User: The target is an N-acetyltransferase domain-containing protein, and the binder is a nanobody.

Target sequence: MSGTTAAANVRDNKALNRFELDAHGEIAFASYRRTGGRVVITHTETPPPLRGRGIASSLVRGALDLIRAEGAKVGAGCGFVADYLDTHPEYADLTA

Starting nanobody: EVQLVESGGGLVQAGGSLRLSCVASGITEDRENLAWYRQPPGNERDWVATIYRSILVYADSVKGRFTVSRDNAKNTLYLQMNSLEPEDTATYYCWDAKLRIWGQGTLVTVSS

Structure prediction before any mutation:
């Protein structure tokens, strides 16, 4: 049986300007700034207990899915997101 | 403590070029996750370009005109800006995404 896709559990915390993913009692998050219909992700944080488990990738995927759903574009304001977009062409439409 | 200091801003005519520098002091680790942002007058700070290891990514509005690079020996991040337009007028900031620190900014004014 396949495991649950963690990306589907990512939420947009607009009060803190960050996407969040709860896992194993911790919160991974991607902080952002919004400008001109673009969500620029400036920093990602994966707490030490969550590292090495694919949580950061799931967080970014979920964030990109939410950005697409709201009709916005994305800015790769940090290296992890830049690398993710470089290796996931299915999100290329969001970078325009 | 790490501090980022931008320089190289100034007044330039449309079509001109400038090179911005961001020097880091107090470095204690690899600086592989760096970006340039800009804040036009009266607007939000917006992303310009990112350098991460060997990956270079640019906002569409600057592609082909701006080049980001770094000199690790000098702990310096650069932004080469060519074919400047009045819309490029902004305060330019460097950002270290790992340390989550901003520089204080350098003002670029492009006159028509």
């Amino acid at each position: 049986m396949s495991g649950t896709t963690a990306a589907a559990n990512v939420r947009d915390n607009k009060a803190l300007n960050r996407f969040e993913l709860d896992a194993h009692g911790e919160i991974a998050f991607a902080s952002y700034r919004r400008t001109g219909g673009r969500v620029v992700i400036t920093h990602t944080e994966t707490p030490p207990p969550l590292r090495g488990r694919g949580i950061a990738s799931s967080l970014v995927r979920g964030a990109l899915d939410l950005i697409r759903a709201e009709g916005a574009k994305v800015g790769a304001g940090c290296g992890f997101v830049a690398d993710y977009l470089d290796t996931h062409p299915e999100y290329a439409d969001l970078t325009a | 403590e790490v501090q980022l200091v931008e320089s190289g801003g100034g007044l330039v005519q449309a079509g001109g070029s400038l090179r911005l520098s961001c020097v880091a002091s107090g470095i204690t680790e690899d600086r592989e996750n760096l970006a340039w942002y800009r804040q036009p007058p009266g607007n939000e700070r917006d992303w310009v370009a990112t350098i991460y290891r060997s990956i270079l990514v640019y906002a569409d509005s600057v592609k082909g005109r701006f080049t980001v690079s770094r000199d690790n020996a000098k702990n310096t991040l650069y932004l080469q800006m060519n074919s400047l337009e009045p819309e490029d007028t902004a305060t330019y900031y460097c950002w270290d995404a790992k340390l989550r620190i901003w520089g204080q900014g350098t003002l670029v004014t492009v006159s028509s």

How does it sit?

Reply: All structures and outcomes here are computed predictions, not measurements. Numbering is sequential along each chain.

The nanobody's framework Y37 and W47 lie against target V40, with W47 also covering target G75 to G77. Binder N33, Y37, T50 and W47 hydrogen-bond to the target backbone at G79, G77 and A76. In CDR2, Y52, I55 and V57 meet the target helix around A82 and D83. In CDR3, W95, A97 and R100 engage target T42, H43 and C78.

Each variant is compared with the parent, the best design so far.

User: Is complex formation predicted to be favoured or disfavoured by R100Q?

Reply: Disfavoured. In CDR3, R100 rests against target H43. Glutamine is shorter and uncharged, and may cover that ring less well, but the variant has no reliable pose to confirm this.

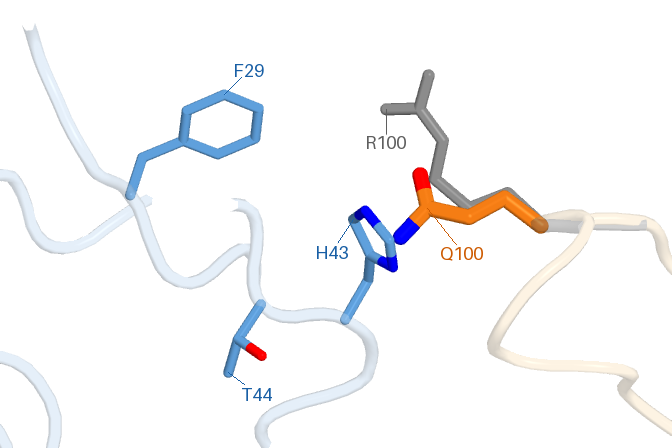
R100Q overlaid on the parent's pose near target H43 and T44, with the old side chain gray, the new one orange and target residues blue. These views use one predicted model apiece and draw its polar contacts as dashes; some don't hold up in repeat predictions, and the text doesn't count them.

User: How does Y52Q fare in the predictions?

Reply: It fares worse. The Y52 ring lies against target G79 and D83. Glycine leaves backbone exposed, which probably suits a flat ring better than a flexible amide. The variant's placement is uncertain.

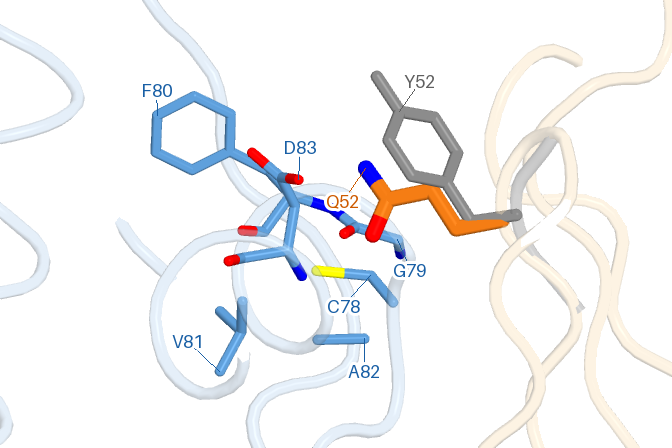
Y52Q overlaid on the parent's pose near target G79 and D83.

User: How would you classify the predicted effect of T50Y/I55Q/W95L/R100Y on affinity?

Reply: Detrimental. This replaces the binder's hydrogen-bonding partners for target A76 and T42, along with side chains touching target D83 and H43. No dependable pose emerges, and no single change can be blamed.

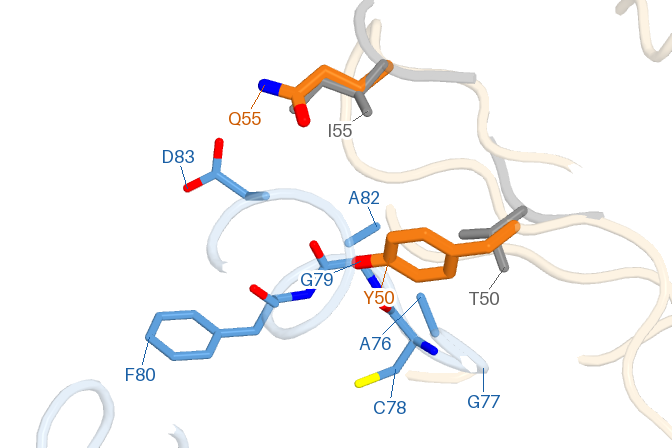
T50Y and I55Q overlaid on the parent's pose near target A76, C78 and D83.

User: Is K98Y predicted to be a better, worse or equivalent binder?

Reply: A far better binder by prediction, and the new parent. In CDR3, K98 only grazes target H43, and Y98 makes no lasting contact, so direct contacts don't explain the gain. An effect on loop shape is possible. In this parent, binder R100 also forms a salt bridge with target E45.

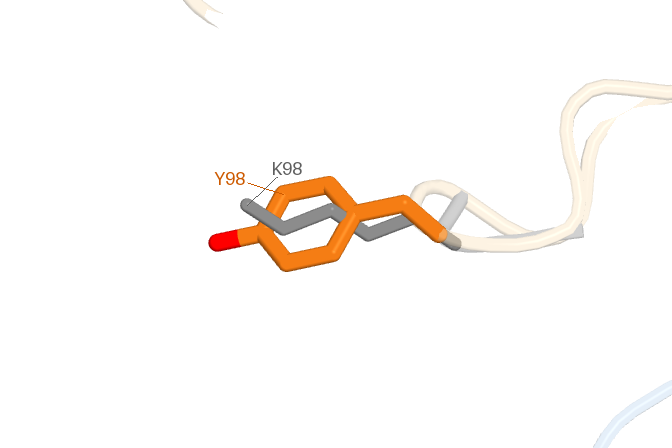
K98Y, with no target residue near enough to draw.

User: Do the predictions favour N33Q/Y52N/A59Y/R100K?

Reply: They strongly disfavour it. Binder N33 bonds to the target G79 backbone, Y52 covers that same glycine, A59 brushes target R38, and R100 pairs with target E45. Disturbing both partners of G79 could be costly, but the pose is unresolved and the causes are mixed.

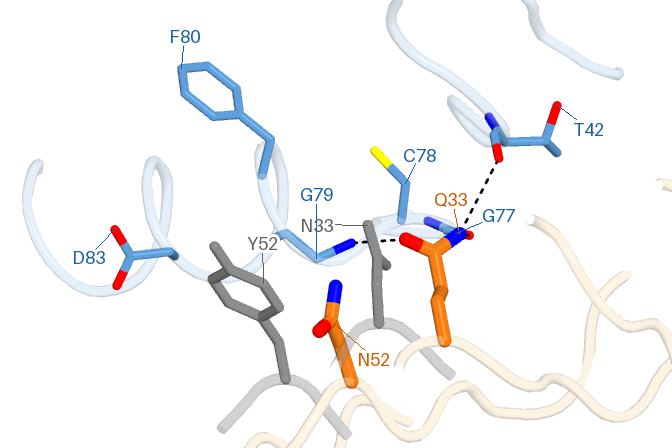
N33Q and Y52N near target C78, G79 and D83.

User: How is T50K/Y52F/W95F/R100L expected to fare?

Reply: Far worse, with no trustworthy pose. Phenylalanine keeps a ring at binder positions 52 and 95, but lacks the ring NH with which W95 can bond to target T42. Lysine brings length and charge beside target A76, while leucine cannot pair with target E45. Any of these could contribute.

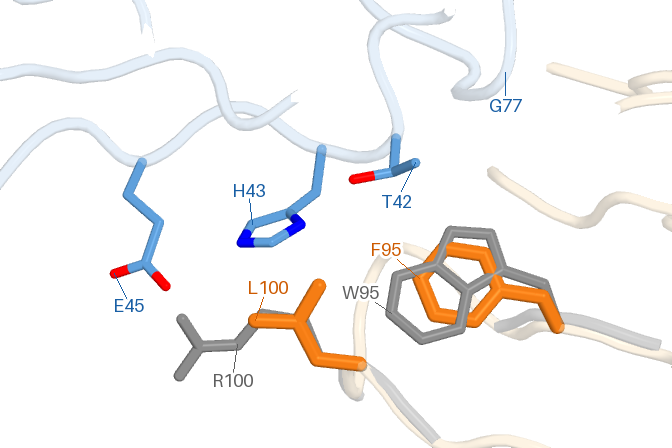
R100L and W95F overlaid on the parent's pose near target T42, H43 and E45.

User: Is T50V alone predicted to be enhancing, neutral or detrimental?

Reply: Strongly detrimental. In CDR2, T50 hydrogen-bonds to the target A76 backbone and touches target C78. Valine has nearly the same shape, with a methyl replacing the hydroxyl. The model no longer settles on a pose, which suggests that the hydroxyl matters.

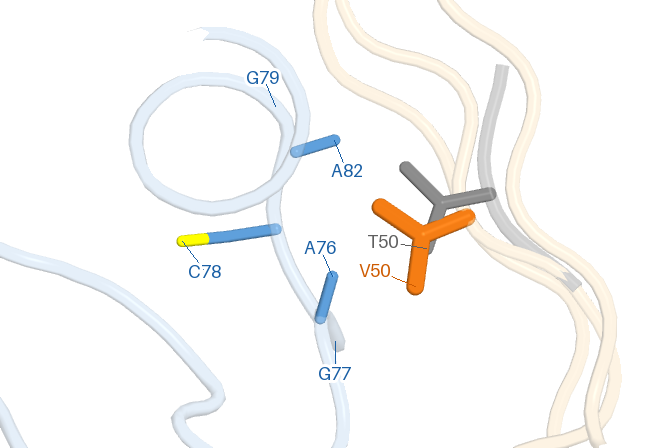
T50V overlaid on the parent's pose near target A76 and C78.

User: How do you evaluate T50V/I55R/W95S/R100K?

Reply: As a far worse predicted binder, with no clear placement. Arginine at 55 might seem suited to target D83 and D86, while serine at 95 gives up a broad ring against target T42 and H43. Since T50V is already damaging alone, this says little about the others.

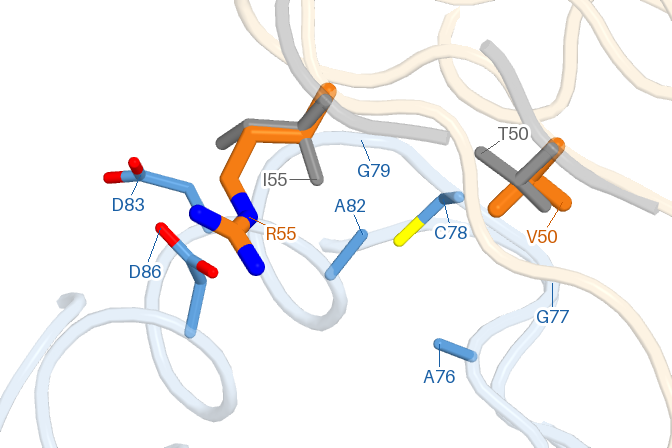
T50V and I55R overlaid on the parent's pose near target A76, D83 and D86.

User: Is the modelled complex favoured or disfavoured by D30S/E32K/L56T/Y98K?

Reply: Strongly disfavoured, and its pose is uncertain. None of these binder residues holds a steady target contact in the parent. Y98K reverses the earlier gain, and the CDR1 changes make the binder more positive, but their effects can't be separated here.

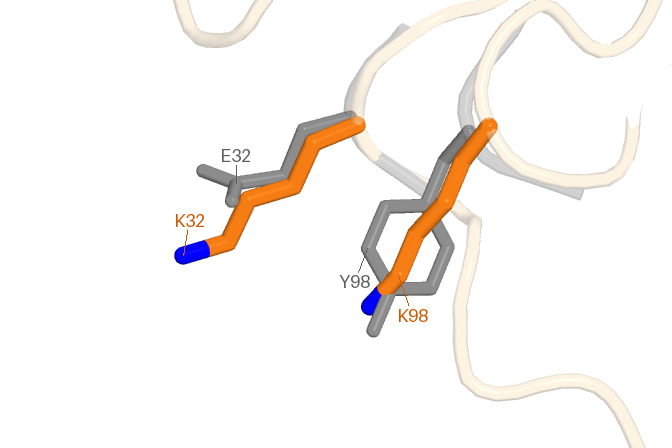
Y98K and E32K, with no target residue within drawing range.

User: How does I55T compare with the parent in the predictions?

Reply: It fares worse. Binder I55 lies along target A82, D83 and D86. Threonine still touches A82 and D86, and now hydrogen-bonds to D83. That exposed bond, competing with water, apparently doesn't repay the loss of nonpolar surface against the helix.

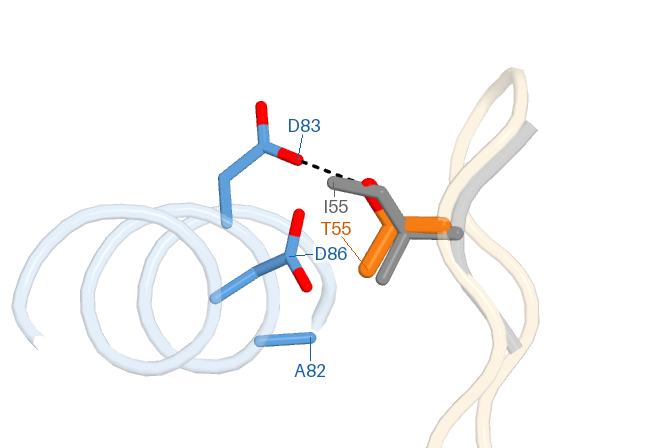
I55T beside target A82, D83 and D86.

User: What is the predicted effect of Y52P on affinity?

Reply: Strongly detrimental. Proline removes the ring covering target G79 and D83 and constrains the CDR2 backbone. Either could explain why no convincing pose is found.

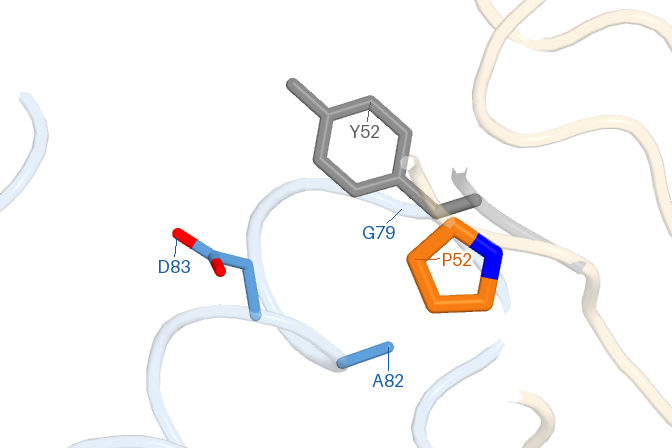
Y52P overlaid on the parent's pose near target G79, A82 and D83.

User: And is Y52I a better or worse predicted binder?

Reply: Far worse, again without a dependable pose. Isoleucine is hydrophobic, but branched rather than flat. With glutamine and proline also losing, the surface at target G79 and D83 seems to prefer tyrosine's shape and reach.

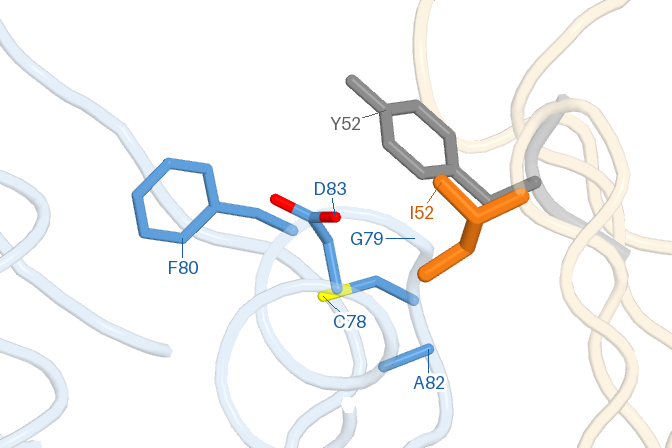
Y52I overlaid on the parent's pose near target G79 and D83.

User: Does T28I/N33V/Y98G/R100K favour the predicted complex?

Reply: It strongly disfavours it. Binder V33 touches target C78 but lacks N33's bond to the G79 backbone. K100 keeps neither the H43 contact nor the E45 salt bridge, despite its charge. Positions 28 and 98 still make no steady contact.

The framework contacts shift too: binder Y37 loses target T42 and its bond to G77, while binder R45 and W47 gain contacts with target T35 and R38. The new contacts evidently don't compensate, though no one change is isolated.

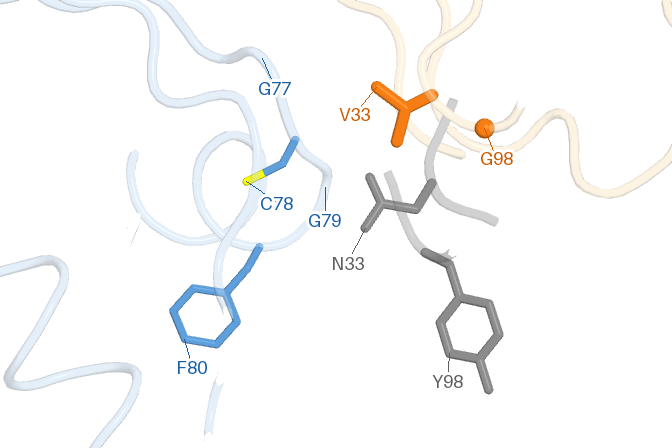
N33V and Y98G, with target G77, C78, G79 and F80.

User: How is E32K expected to fare on its own?

Reply: Far worse, with its placement unresolved. E32 in CDR1 has no steady target contact, so no lost contact explains this. Reversing its charge might disturb the loop beside binder N33, or the overall electrostatics.

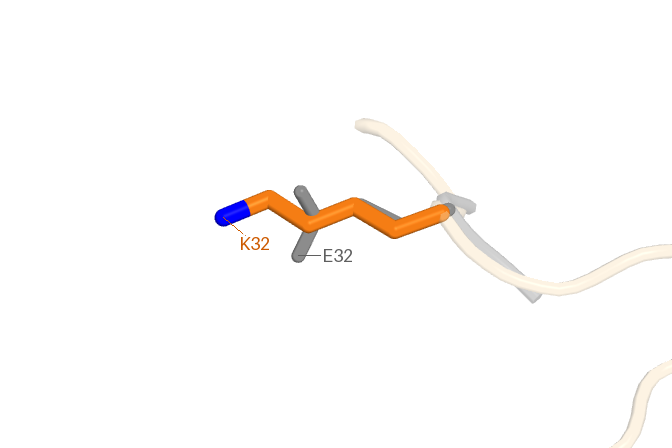
E32K overlaid on the parent's pose, with no target residue close enough to show.

User: How would you classify T50L for predicted affinity?

Reply: Strongly detrimental, leaving no reliable pose. Like valine, leucine cannot replace the threonine's bond to target A76, and its extra bulk may crowd target C78. Both results point to a small polar side chain here.

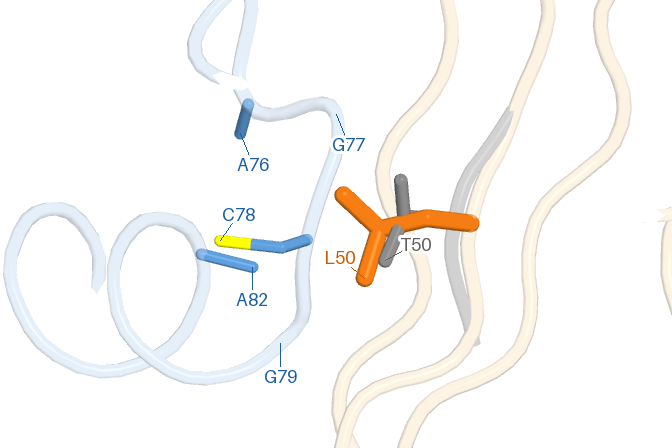
T50L overlaid on the parent's pose near target A76, G77 and C78.

User: By prediction, is R31F better, worse or equivalent?

Reply: Better, so it joins K98Y in the parent. Neither arginine nor phenylalanine at this CDR1 position touches the target steadily, leaving the gain unexplained by contacts. Like K98Y, it trades a positive charge for a ring, which may act indirectly.

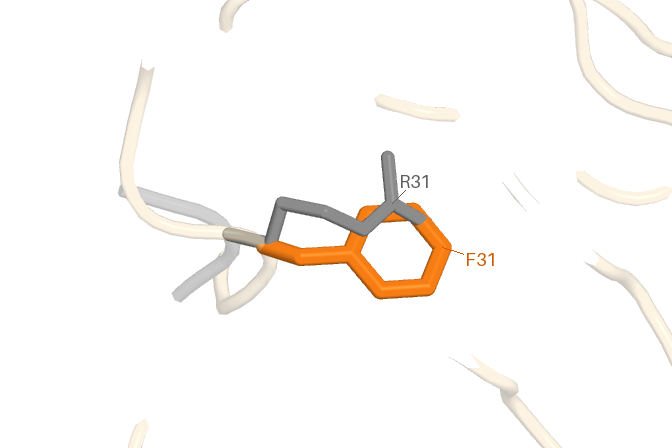
R31F, with no target residue near enough to appear.

User: Is the complex expected to be favoured by A59I?

Reply: No, strongly disfavoured. Binder A59 only skims target R38 and A96, and lies next to binder D60, a partner of A96. A larger, branched side chain may not fit, though the pose is too uncertain to show a clash.

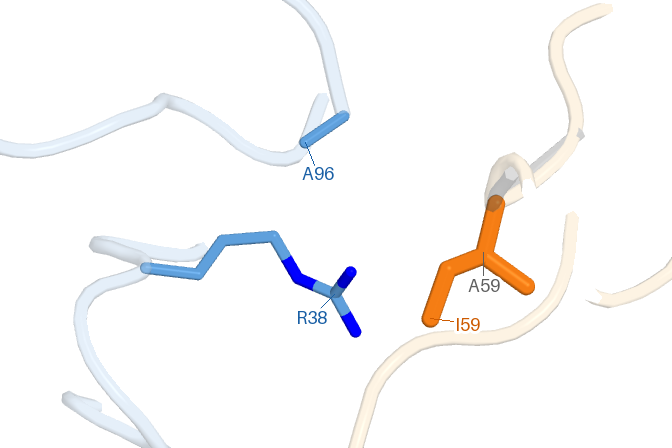
A59I overlaid on the parent's pose near target R38 and A96.

User: How does T28I/E29S/I55L/R100L fare in the model?

Reply: It fares better and becomes the parent. Binder L55 reaches target A82, D83 and D86, whereas I55 in the preceding parent reaches only A82 and D83. L100 still rests on target H43 without the E45 salt bridge, so that bridge appears dispensable here. Binder V57 loses its contact with target A82, and positions 28 and 29 make no steady contact before or after. The credit belongs to the set.

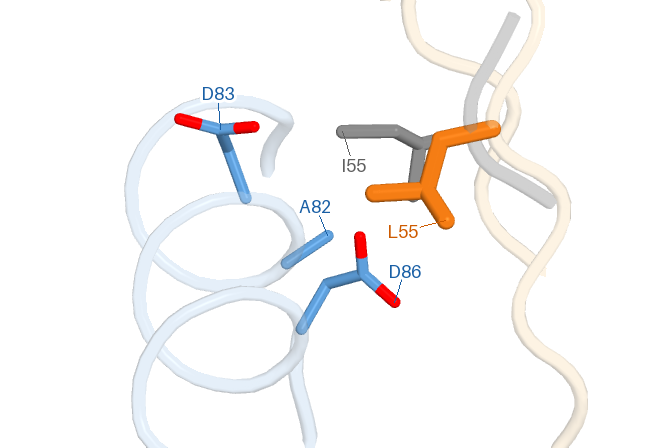
I55L beside target A82, D83 and D86.

User: What effect is F31R/S54D/L55I/L100R predicted to have?

Reply: A strongly detrimental one, with no settled pose. It reverts binder position 31 and the side chains meeting the target helix and H43. It also puts an aspartate at binder position 54, previously out of contact, where it might be repelled by target D83 and D86. These explanations can't be separated.

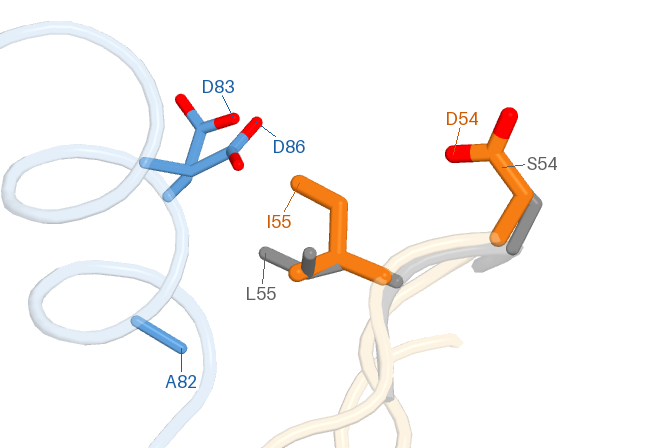
L55I and S54D overlaid on the parent's pose near target A82, D83 and D86.

User: Which design is best overall?

Reply: The one carrying T28I/E29S/R31F/I55L/K98Y/R100L. It is predicted to bind far better than the start, with a confidently modelled interface.

Final sequence: EVQLVESGGGLVQAGGSLRLSCVASGIISDFENLAWYRQPPGNERDWVATIYRSLLVYADSVKGRFTVSRDNAKNTLYLQMNSLEPEDTATYYCWDAYLLIWGQGTLVTVSS

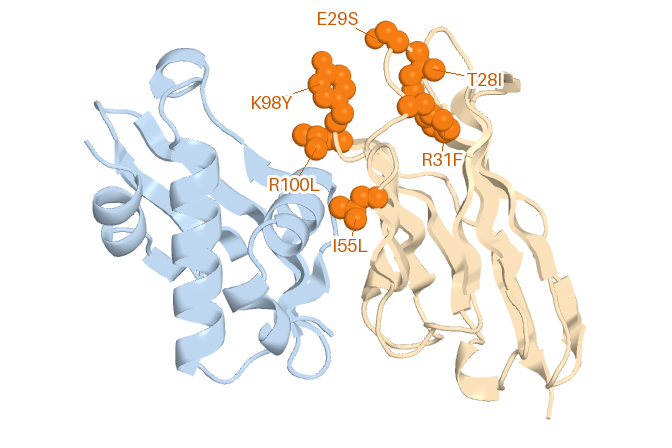
The final complex, with the target pale blue, the binder pale orange and side chains that differ from the start as orange spheres.

User: What does this target want from a binder?

Reply: The predictions favour hydrogen bonds to the target backbone from A76 to G79, supplied by binder T50, W47, Y37 and N33. Position 50 appears to need a small hydroxyl side chain, and position 52 favours tyrosine over target G79 and D83. Binder W95 stays against target T42, although it is never changed alone. At the edge, binder D46 pairs with target R38, and binder D60 holds target A96.

The best model places leucine at binder position 55 along the target helix and at 100 against target H43. It also favours aromatic residues over positive ones at binder positions 31 and 98, for reasons the contacts don't reveal.

The predictions argue against valine or leucine at binder position 50, losing the ring at 52, threonine at 55, added bulk at 59, glutamine at 100 and lysine at 32.